The target was the lasso peptide biosynthesis B2 protein from Aquirufa.

Target sequence: MLRIVSLFFRLSFRNQGIVLGTVFLSFYCYFLFKIRPTWIRFGRIQHDKLESKNIDWELVNDIRESIRLVSKRFPFHLVCRHEAYVAKIWLNYYNIPYTIYIGFKYGDDNSIKGHAWTEVQERQITGFCDPKEYVIQTTYS

Starting minibinder sequence: SDKEFLLEYINSGNFNLDPEFLEEILERLKKVPGAGEAAKRMEKAIKEKDYIRAASILSRAVRNWQ

This is the structural model for those sequences.
């Protein structure tokens, strides 16, 4: 408990805000997916590459790490779709182009397994996976 | 409308591959003007039990409506 509080205060002022915001957004997304799933919008369905921009990679990394930190300690189980949606909200807020992928594969029991991950300029920031394992069905940005 | 329902479903990212649900989706797709070719291909994929391909056909068709 006290170690988590101490680590929080060692973060920059901006990163402290991102971590607190991610806690709030994680609760929001968890209950949104549970109670109002028809309100979910990952983005526009697209096939084309996003326009290249100068990316604040320190900010992107802060967002990525805030999601990892919060997901690890969250009182409810957060899945890849929750993490992708939280990332989308932050990246849109900071006007950073993103791509969310939804892909499927067959599991060992012949069941269909779905996965969602988020990229910024081809760098994964949530839902870390080997994309070659999946058939990509839908992309969003 | 059927077009709006399908667009909303795909935009939500709650892609459901259960065969009964995919049959409902197919029936809605058949009613969308200009979607007949996509519906035909989706129907064939469902009959072949290739549900991942069926979903991909739907997603590609909906992409063109934006």
């Amino acid at each position: 408990m006290l170690r988590i509080v101490s680590l929080f205060f060692r973060l920059s002022f901006r990163n402290q805000g991102i971590v607190l915001g991610t806690v709030f957004l994680s609760f929001y997304c968890y209950f949104l997916f549970k109670i109002r799933p028809t309100w979910i919008r990952f983005g526009r369905i697209q096939h084309d590459k996003l326009e290249s921009k100068n990316i604040d990679w320190e900010l992107v990394n802060d967002i990525r790490e805030s999601i990892r930190l919060v997901s690890k300690r969250f009182p409810f189980h957060l899945v890849c779709r929750h993490e992708a949606y939280v990332a989308k909200i932050w990246l849109n807020y900071y006007n950073i182009p993103y791509t969310i992928y939804i892909g499927f594969k067959y599991g060992d029991d012949n069941s269909i397994k779905g996965h969602a991950w988020t990229e910024v300029q081809e760098r994964q920031i949530t839902g870390f996976c080997d994309p070659k394992e999946y058939v990509i069905q839908t992309t969003y940005s | 409308s059927d077009k709006e329902f399908l667009l909303e479903y795909i935009n939500s990212g709650n892609f459901n591959l259960d065969p009964e649900f995919l049959e409902e989706i197919l029936e809605r797709l058949k009613k969308v003007p200009g979607a007949g070719e996509a519906a035909k291909r989706m129907e064939k994929a469902i009959k072949e039990k290739d549900y991942i391909r069926a979903a991909s056909i739907l997603s590609r068709a909906v992409r063109n409506w934006q």

Every structure and outcome here came from computational prediction, and none was measured in an experiment.

The first mutant, Ser59Ile in the binder's fourth helix, was predicted to impair binding. A small hydroxyl side chain became a branched hydrophobic one, but neither the starting design nor the mutant could be placed reliably on the target, so no contact explained the loss.

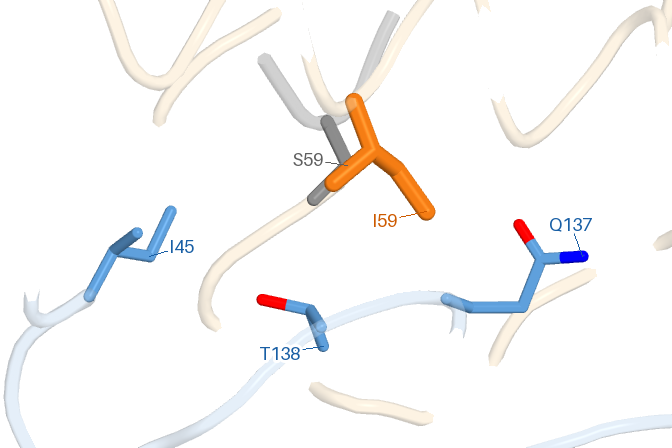
Ser59Ile is shown with target Ile45, Gln137 and Thr138, with the old side chain in gray, the new one in orange and target residues in blue. The close-ups each come from a single predicted structure, whose polar contacts are dashed; the text counts only contacts that most of the models share.

With Asn14Lys, in the loop after the binder's first helix, the modelled interaction got weaker. The edit added length and positive charge, while the binder's placement remained uncertain.

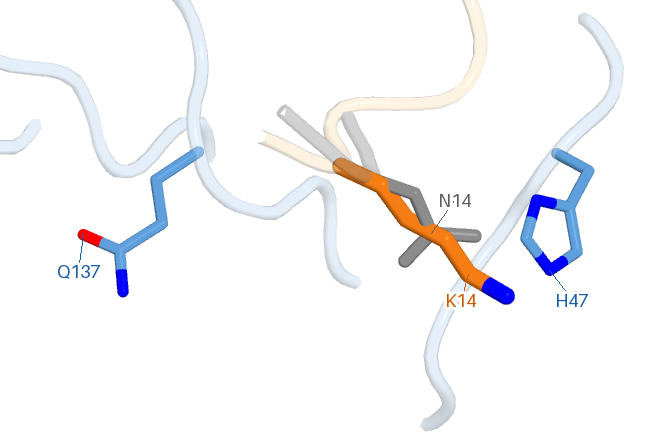
Asn14Lys is shown with target His47 and Gln137, with the old binder laid onto the new pose.

Gly13Val, in the same loop, was also predicted to impair binding. Valine restricts backbone shapes that glycine allows, a possible cost in a loop, though there were no dependable contacts to examine.

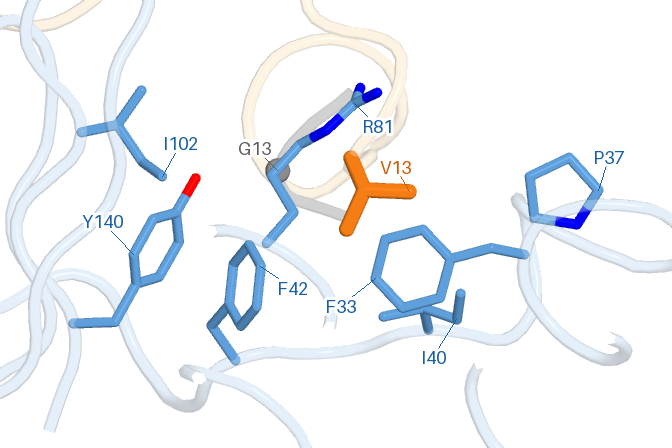
Gly13Val appears among target residues including Ile40, Phe42, Arg81 and Tyr140.

Glu8Leu weakened the modelled interaction. It traded a negative charge on the binder's first helix for a hydrophobic group without establishing a clear binding mode.

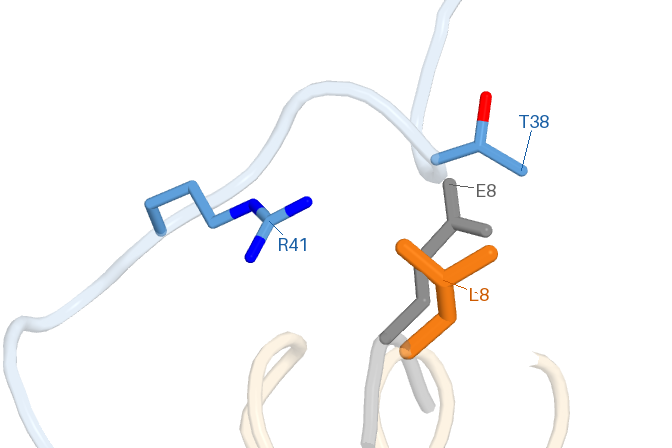
Glu8Leu is drawn with target Thr38 and Arg41.

Predicted binding fell with Ile52Gly in the binder's fourth helix. The docking stayed unresolved, so lost hydrophobic surface or a less stable helix could only be a guess at the cause.

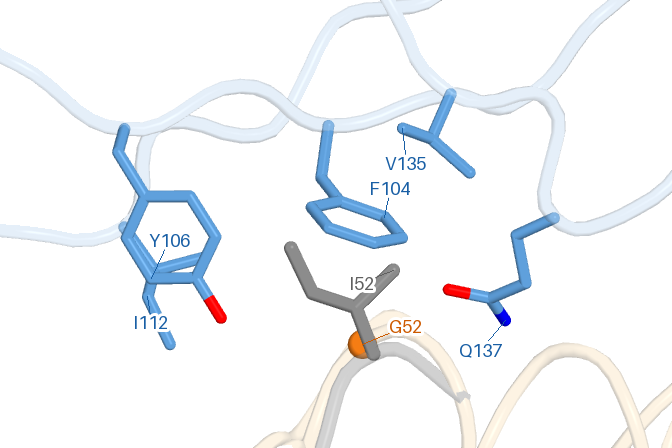
Ile52Gly is shown with target Phe104, Tyr106, Ile112, Val135 and Gln137.

Ser12Asp, at the end of the binder's first helix, made the modelled interaction weaker. It introduced a negative charge, but the complex was too uncertain to show what that charge faced.

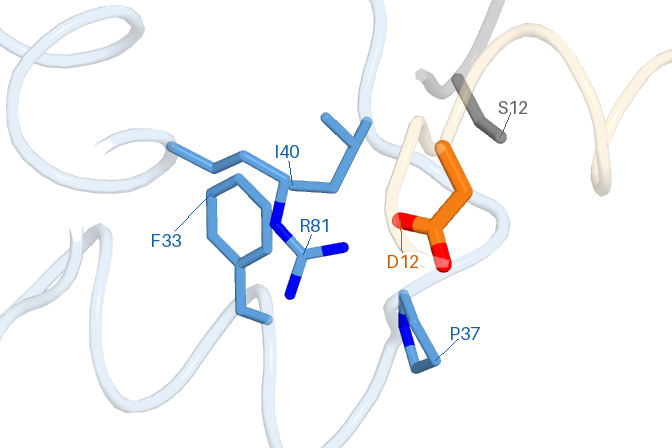
Ser12Asp appears with target Phe33, Pro37, Ile40 and Arg81.

Ala55Gly left predicted binding about the same. The new glycine, in the binder's fourth helix, grazed target Gln137 but had no side chain to engage it. The starting design remained the best design so far.

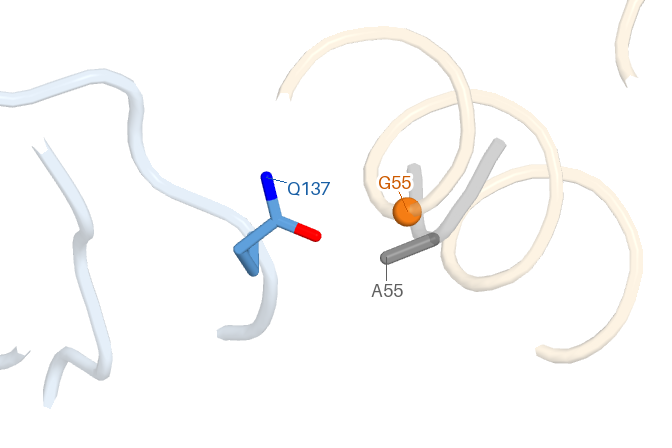
Ala55Gly is drawn with target Gln137.

Ile52Thr was predicted to impair binding. Like glycine, threonine reduced the hydrophobic bulk at this binder position, which suggested that the bulk mattered, although again no trustworthy pose emerged.

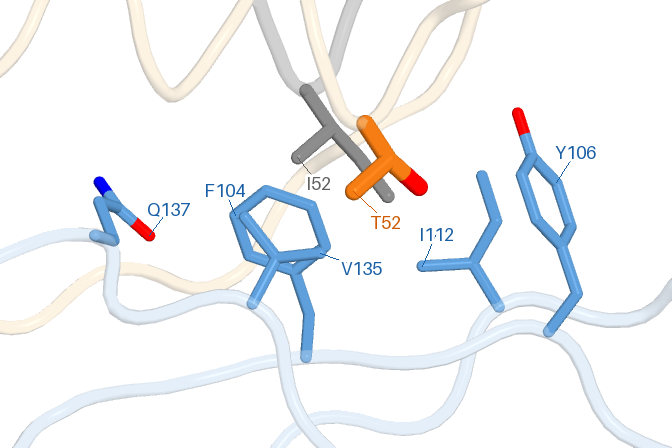
Ile52Thr is shown with target Phe104, Tyr106, Ile112, Val135 and Gln137.

The modelled interaction got weaker with Gly13Arg. No contacts could be assigned, but two very different replacements had now fared poorly, consistent with the binder's loop preferring glycine's small size or flexibility.

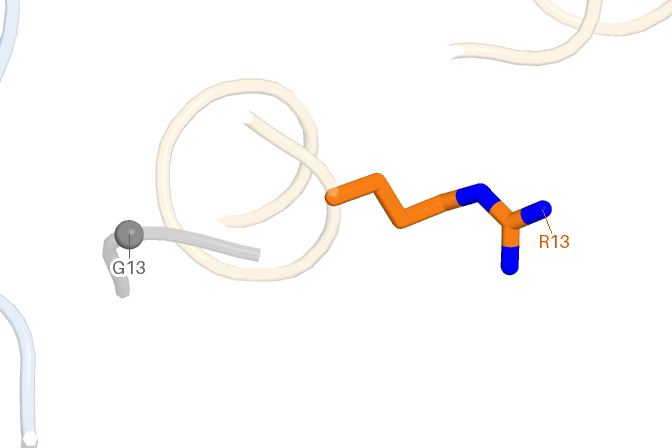
Gly13Arg is shown with the old binder laid onto the new pose and no target residue close enough to draw.

Arg63Ile made no appreciable difference to predicted binding. The isoleucine, late in the binder's fourth helix, rested against target Ile45 and His47, but this packing brought no advantage and the edit was not kept.

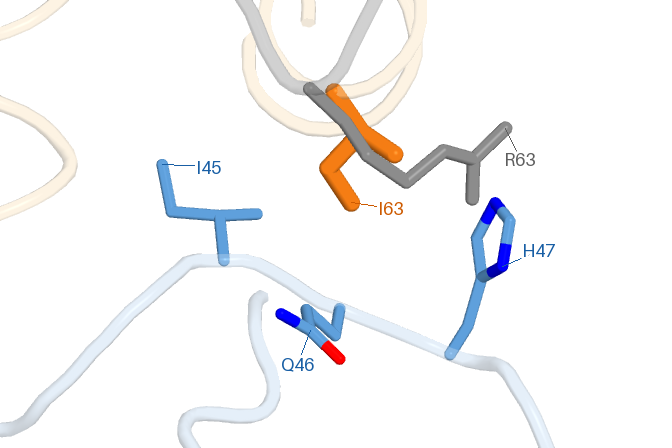
Arg63Ile appears with target Ile45, Gln46 and His47.

Ala55Ser was predicted to improve binding greatly. Where the starting design had lacked a reliable pose, this mutant docked with binder Ser55 hydrogen-bonded to target Gln137. A glutamine amide can both donate and accept hydrogen bonds, and serine offered it a partner with little added bulk. Since glycine had made no difference here, the hydroxyl was the likely source of the gain. This became the best design so far.

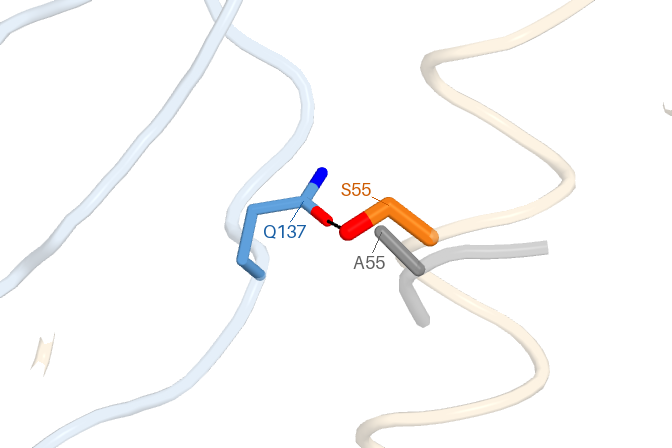
Ala55Ser is drawn with target Gln137.

Added to that design, Ser59Gln made the modelled interaction much weaker. Binder Ser59, one helical turn from Ser55, had only brushed target Gln137, yet with glutamine the binder lost its well-defined placement. Together with the earlier isoleucine result, this suggested little room for a larger side chain.

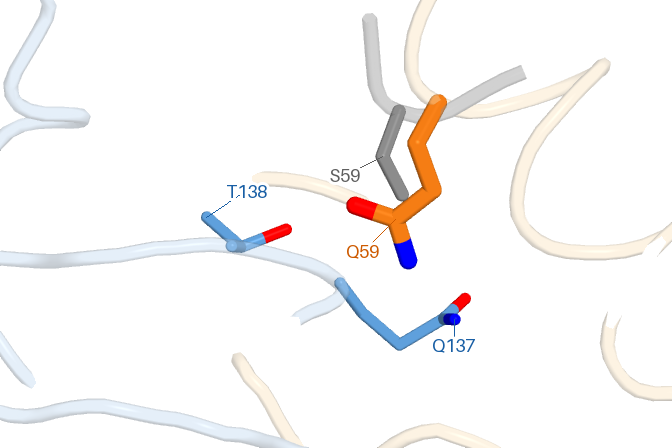
Ser59Gln is shown with target Gln137 and Thr138.

Asn11Leu, in the binder's first helix, strengthened the modelled interaction. Asparagine had lain against target Ile45, whereas leucine reached both Ile45 and Arg41. A hydrophobic side chain plausibly suited the isoleucine and the nonpolar stem of the arginine better than an amide did.

Elsewhere, hydrogen bonds formed between the binder's Ile52 backbone and target Gln137, and between binder Gln66 and the target's Ile45 backbone. Those from binder Asn14 to target Arg81 and from binder Arg63 to the target's Gln46 backbone disappeared. The edit was carried forward, making Ala55Ser + Asn11Leu the best design so far.

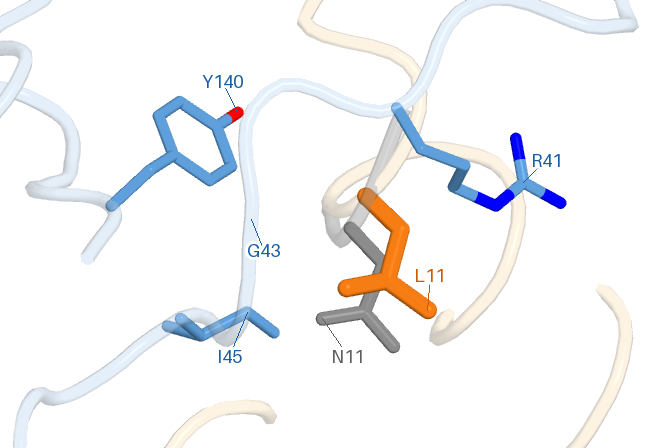
Asn11Leu appears with target Arg41, Gly43, Ile45 and Tyr140.

Ser12Tyr was predicted to impair binding severely. Binder Ser12 had made glancing contact with target Ile40, Arg41 and Phe42, and with tyrosine the complex could no longer be modelled reliably. The aromatic ring was probably too large to fit beside this target loop.

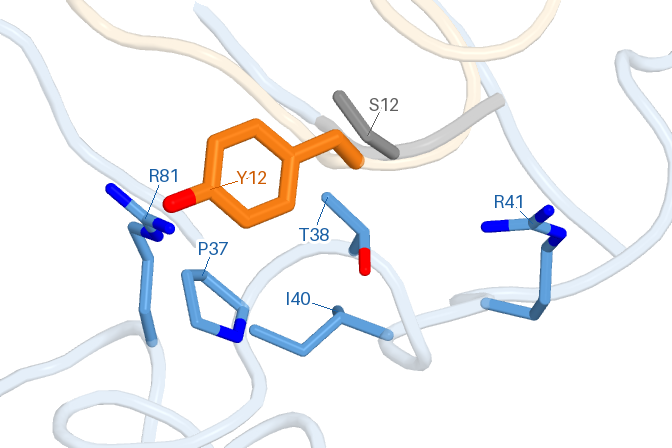
Ser12Tyr is drawn with target Pro37, Thr38, Ile40, Arg41 and Arg81.

With Ser55Leu, the modelled interaction got far weaker. Leucine still touched target Gln137 but could not replace serine's hydrogen bond, supporting the idea that the hydroxyl mattered. The binder also lost hydrogen bonds from Asp50 and the Tyr51 backbone to target Tyr106, and from its Ile52 backbone to target Gln137. New ones, between the backbones of binder Leu11 and target Phe42 and from binder Ser59 to target Thr138, did not compensate. Serine stayed.

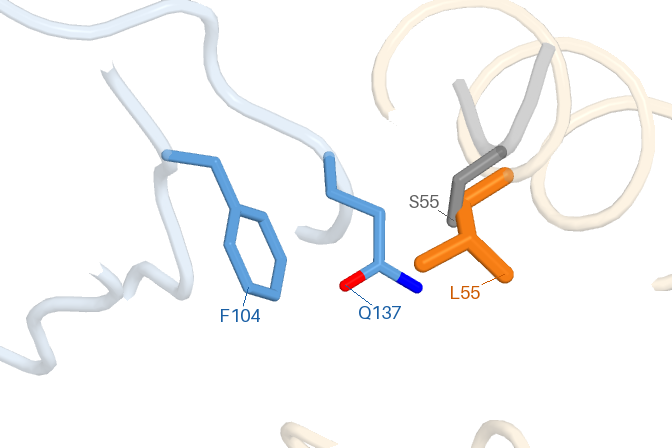
Ser55Leu is shown with target Phe104 and Gln137.

Ser12Lys lowered predicted binding. In place of serine's light contacts, lysine packed against target Ile40, and its backbone and that of binder Gly13 hydrogen-bonded to target Arg81. Binder Leu11 gained the backbone bond with target Phe42, binder Phe15 exchanged target Thr138 for Cys80, and the bonds from binder Asp50 and Tyr51 to target Tyr106 were lost. These mixed changes did not settle the cause, though lysine's length, or its charge near the target's arginines, may have been unfavorable.

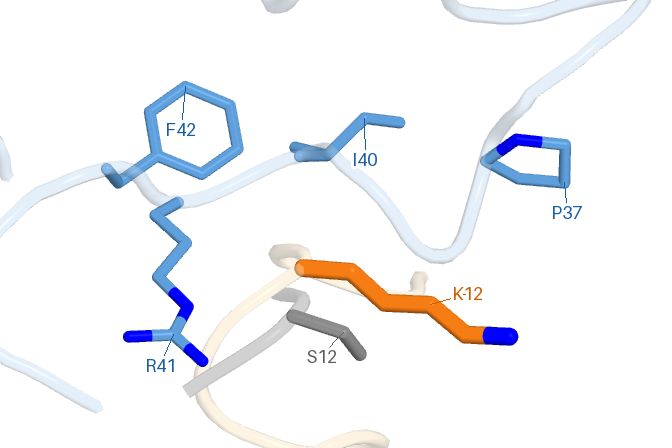
Ser12Lys appears with target Pro37, Ile40, Arg41 and Phe42.

Ser56Val, in the binder's fourth helix, made the modelled interaction much stronger. Serine had contacted target Gln137 through a backbone hydrogen bond, while valine packed against that residue. Its methyl groups may have given the glutamine a snug nonpolar surface next to the bond from binder Ser55.

Across the interface, binder Leu11 gained the backbone bond with target Phe42, and binder Ser12 settled against target Ile40, its backbone bonding to target Arg81. Binder Phe15 left target Thr138, and binder Asp50 and Tyr51 lost their bonds to target Tyr106. Much the same rearrangement had accompanied Ser12Lys, so valine's own packing was the likelier explanation for the gain. The edit joined the best design so far.

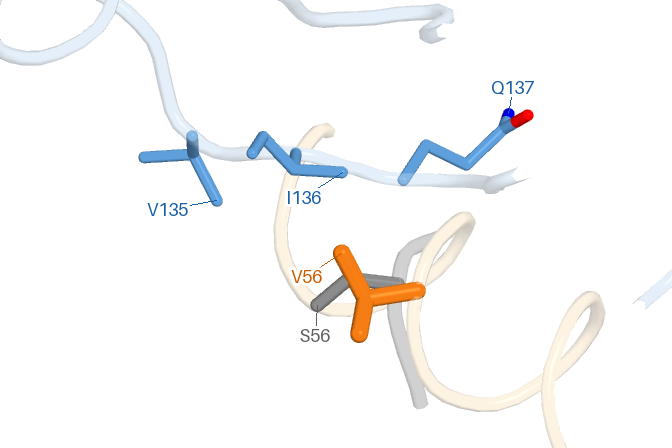
Ser56Val is drawn with target Val135, Ile136 and Gln137.

Predicted binding was essentially unchanged by Ser12Ala. Alanine preserved both the packing against target Ile40 and the backbone hydrogen bond to target Arg81, neither of which required a hydroxyl. Given the results with aspartate, tyrosine and lysine, small size seemed to be the main requirement. Serine was retained.

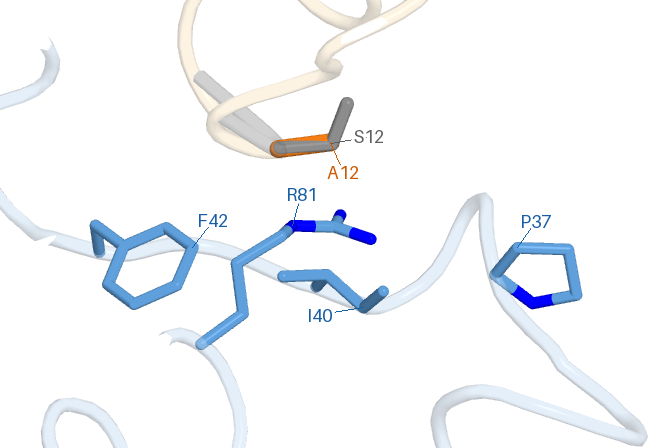
Ser12Ala is shown with target Pro37, Ile40, Phe42 and Arg81.

Arg63Lys left the modelled interaction about as strong as before. Both side chains lay against target Ile45 and His47, as isoleucine had earlier, suggesting that this binder position contributed nonpolar surface more than a particular charged tip. The edit was not carried forward.

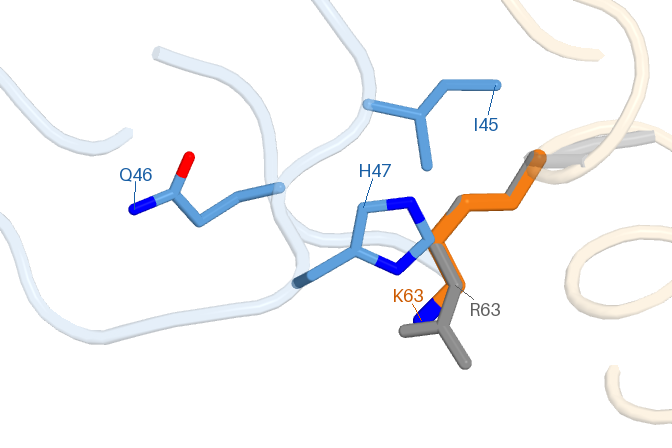
Arg63Lys appears with target Ile45, Gln46 and His47.

The best design overall was Asn11Leu + Ala55Ser + Ser56Val, which had a confidently modelled interface and was predicted to bind far better than the starting design.

Final sequence: SDKEFLLEYILSGNFNLDPEFLEEILERLKKVPGAGEAAKRMEKAIKEKDYIRASVILSRAVRNWQ

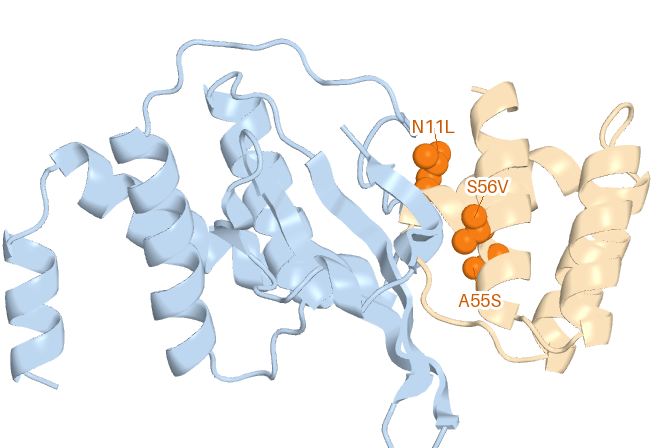
The whole final complex is shown with the target in pale blue, the binder in pale orange and the side chains from Asn11Leu + Ala55Ser + Ser56Val as orange spheres.

The predictions favored a binder whose fourth helix closely fitted target Gln137. That meant a small hydrogen-bonding side chain at binder position 55, a compact hydrophobic one at 56, and serine at 59, which bonded to the target's Gln137 backbone and Thr138. Around the end of the first helix, they favored leucine at binder position 11 against target Arg41 and Ile45, serine or alanine at 12, and glycine at 13, with the backbone of this stretch bonding to target Phe42, Arg81 and Tyr140.

Hydrophobic packing carried much of the remaining interface. Binder Ile52 covered target Phe104, Lys105, Tyr106, Ile112 and Val135, while binder Phe15 nestled among target residues including Cys80, Ile102 and Phe104. Binder Ile10, Leu17, Tyr51 and Gln66 added contacts, though these, like Phe15, were never varied. Binder position 63 tolerated arginine, lysine or isoleucine.

The predictions disfavored larger side chains at binder positions 12, 13 and 59, less hydrophobic bulk at 52, and leucine in place of serine at 55. The evidence at 13 and 52, like that against Glu8Leu and Asn14Lys, came only from uncertain complexes. The clearest preference was for small residues where the binder approached the target closely, a hydroxyl facing target Gln137, and hydrophobic packing beside it.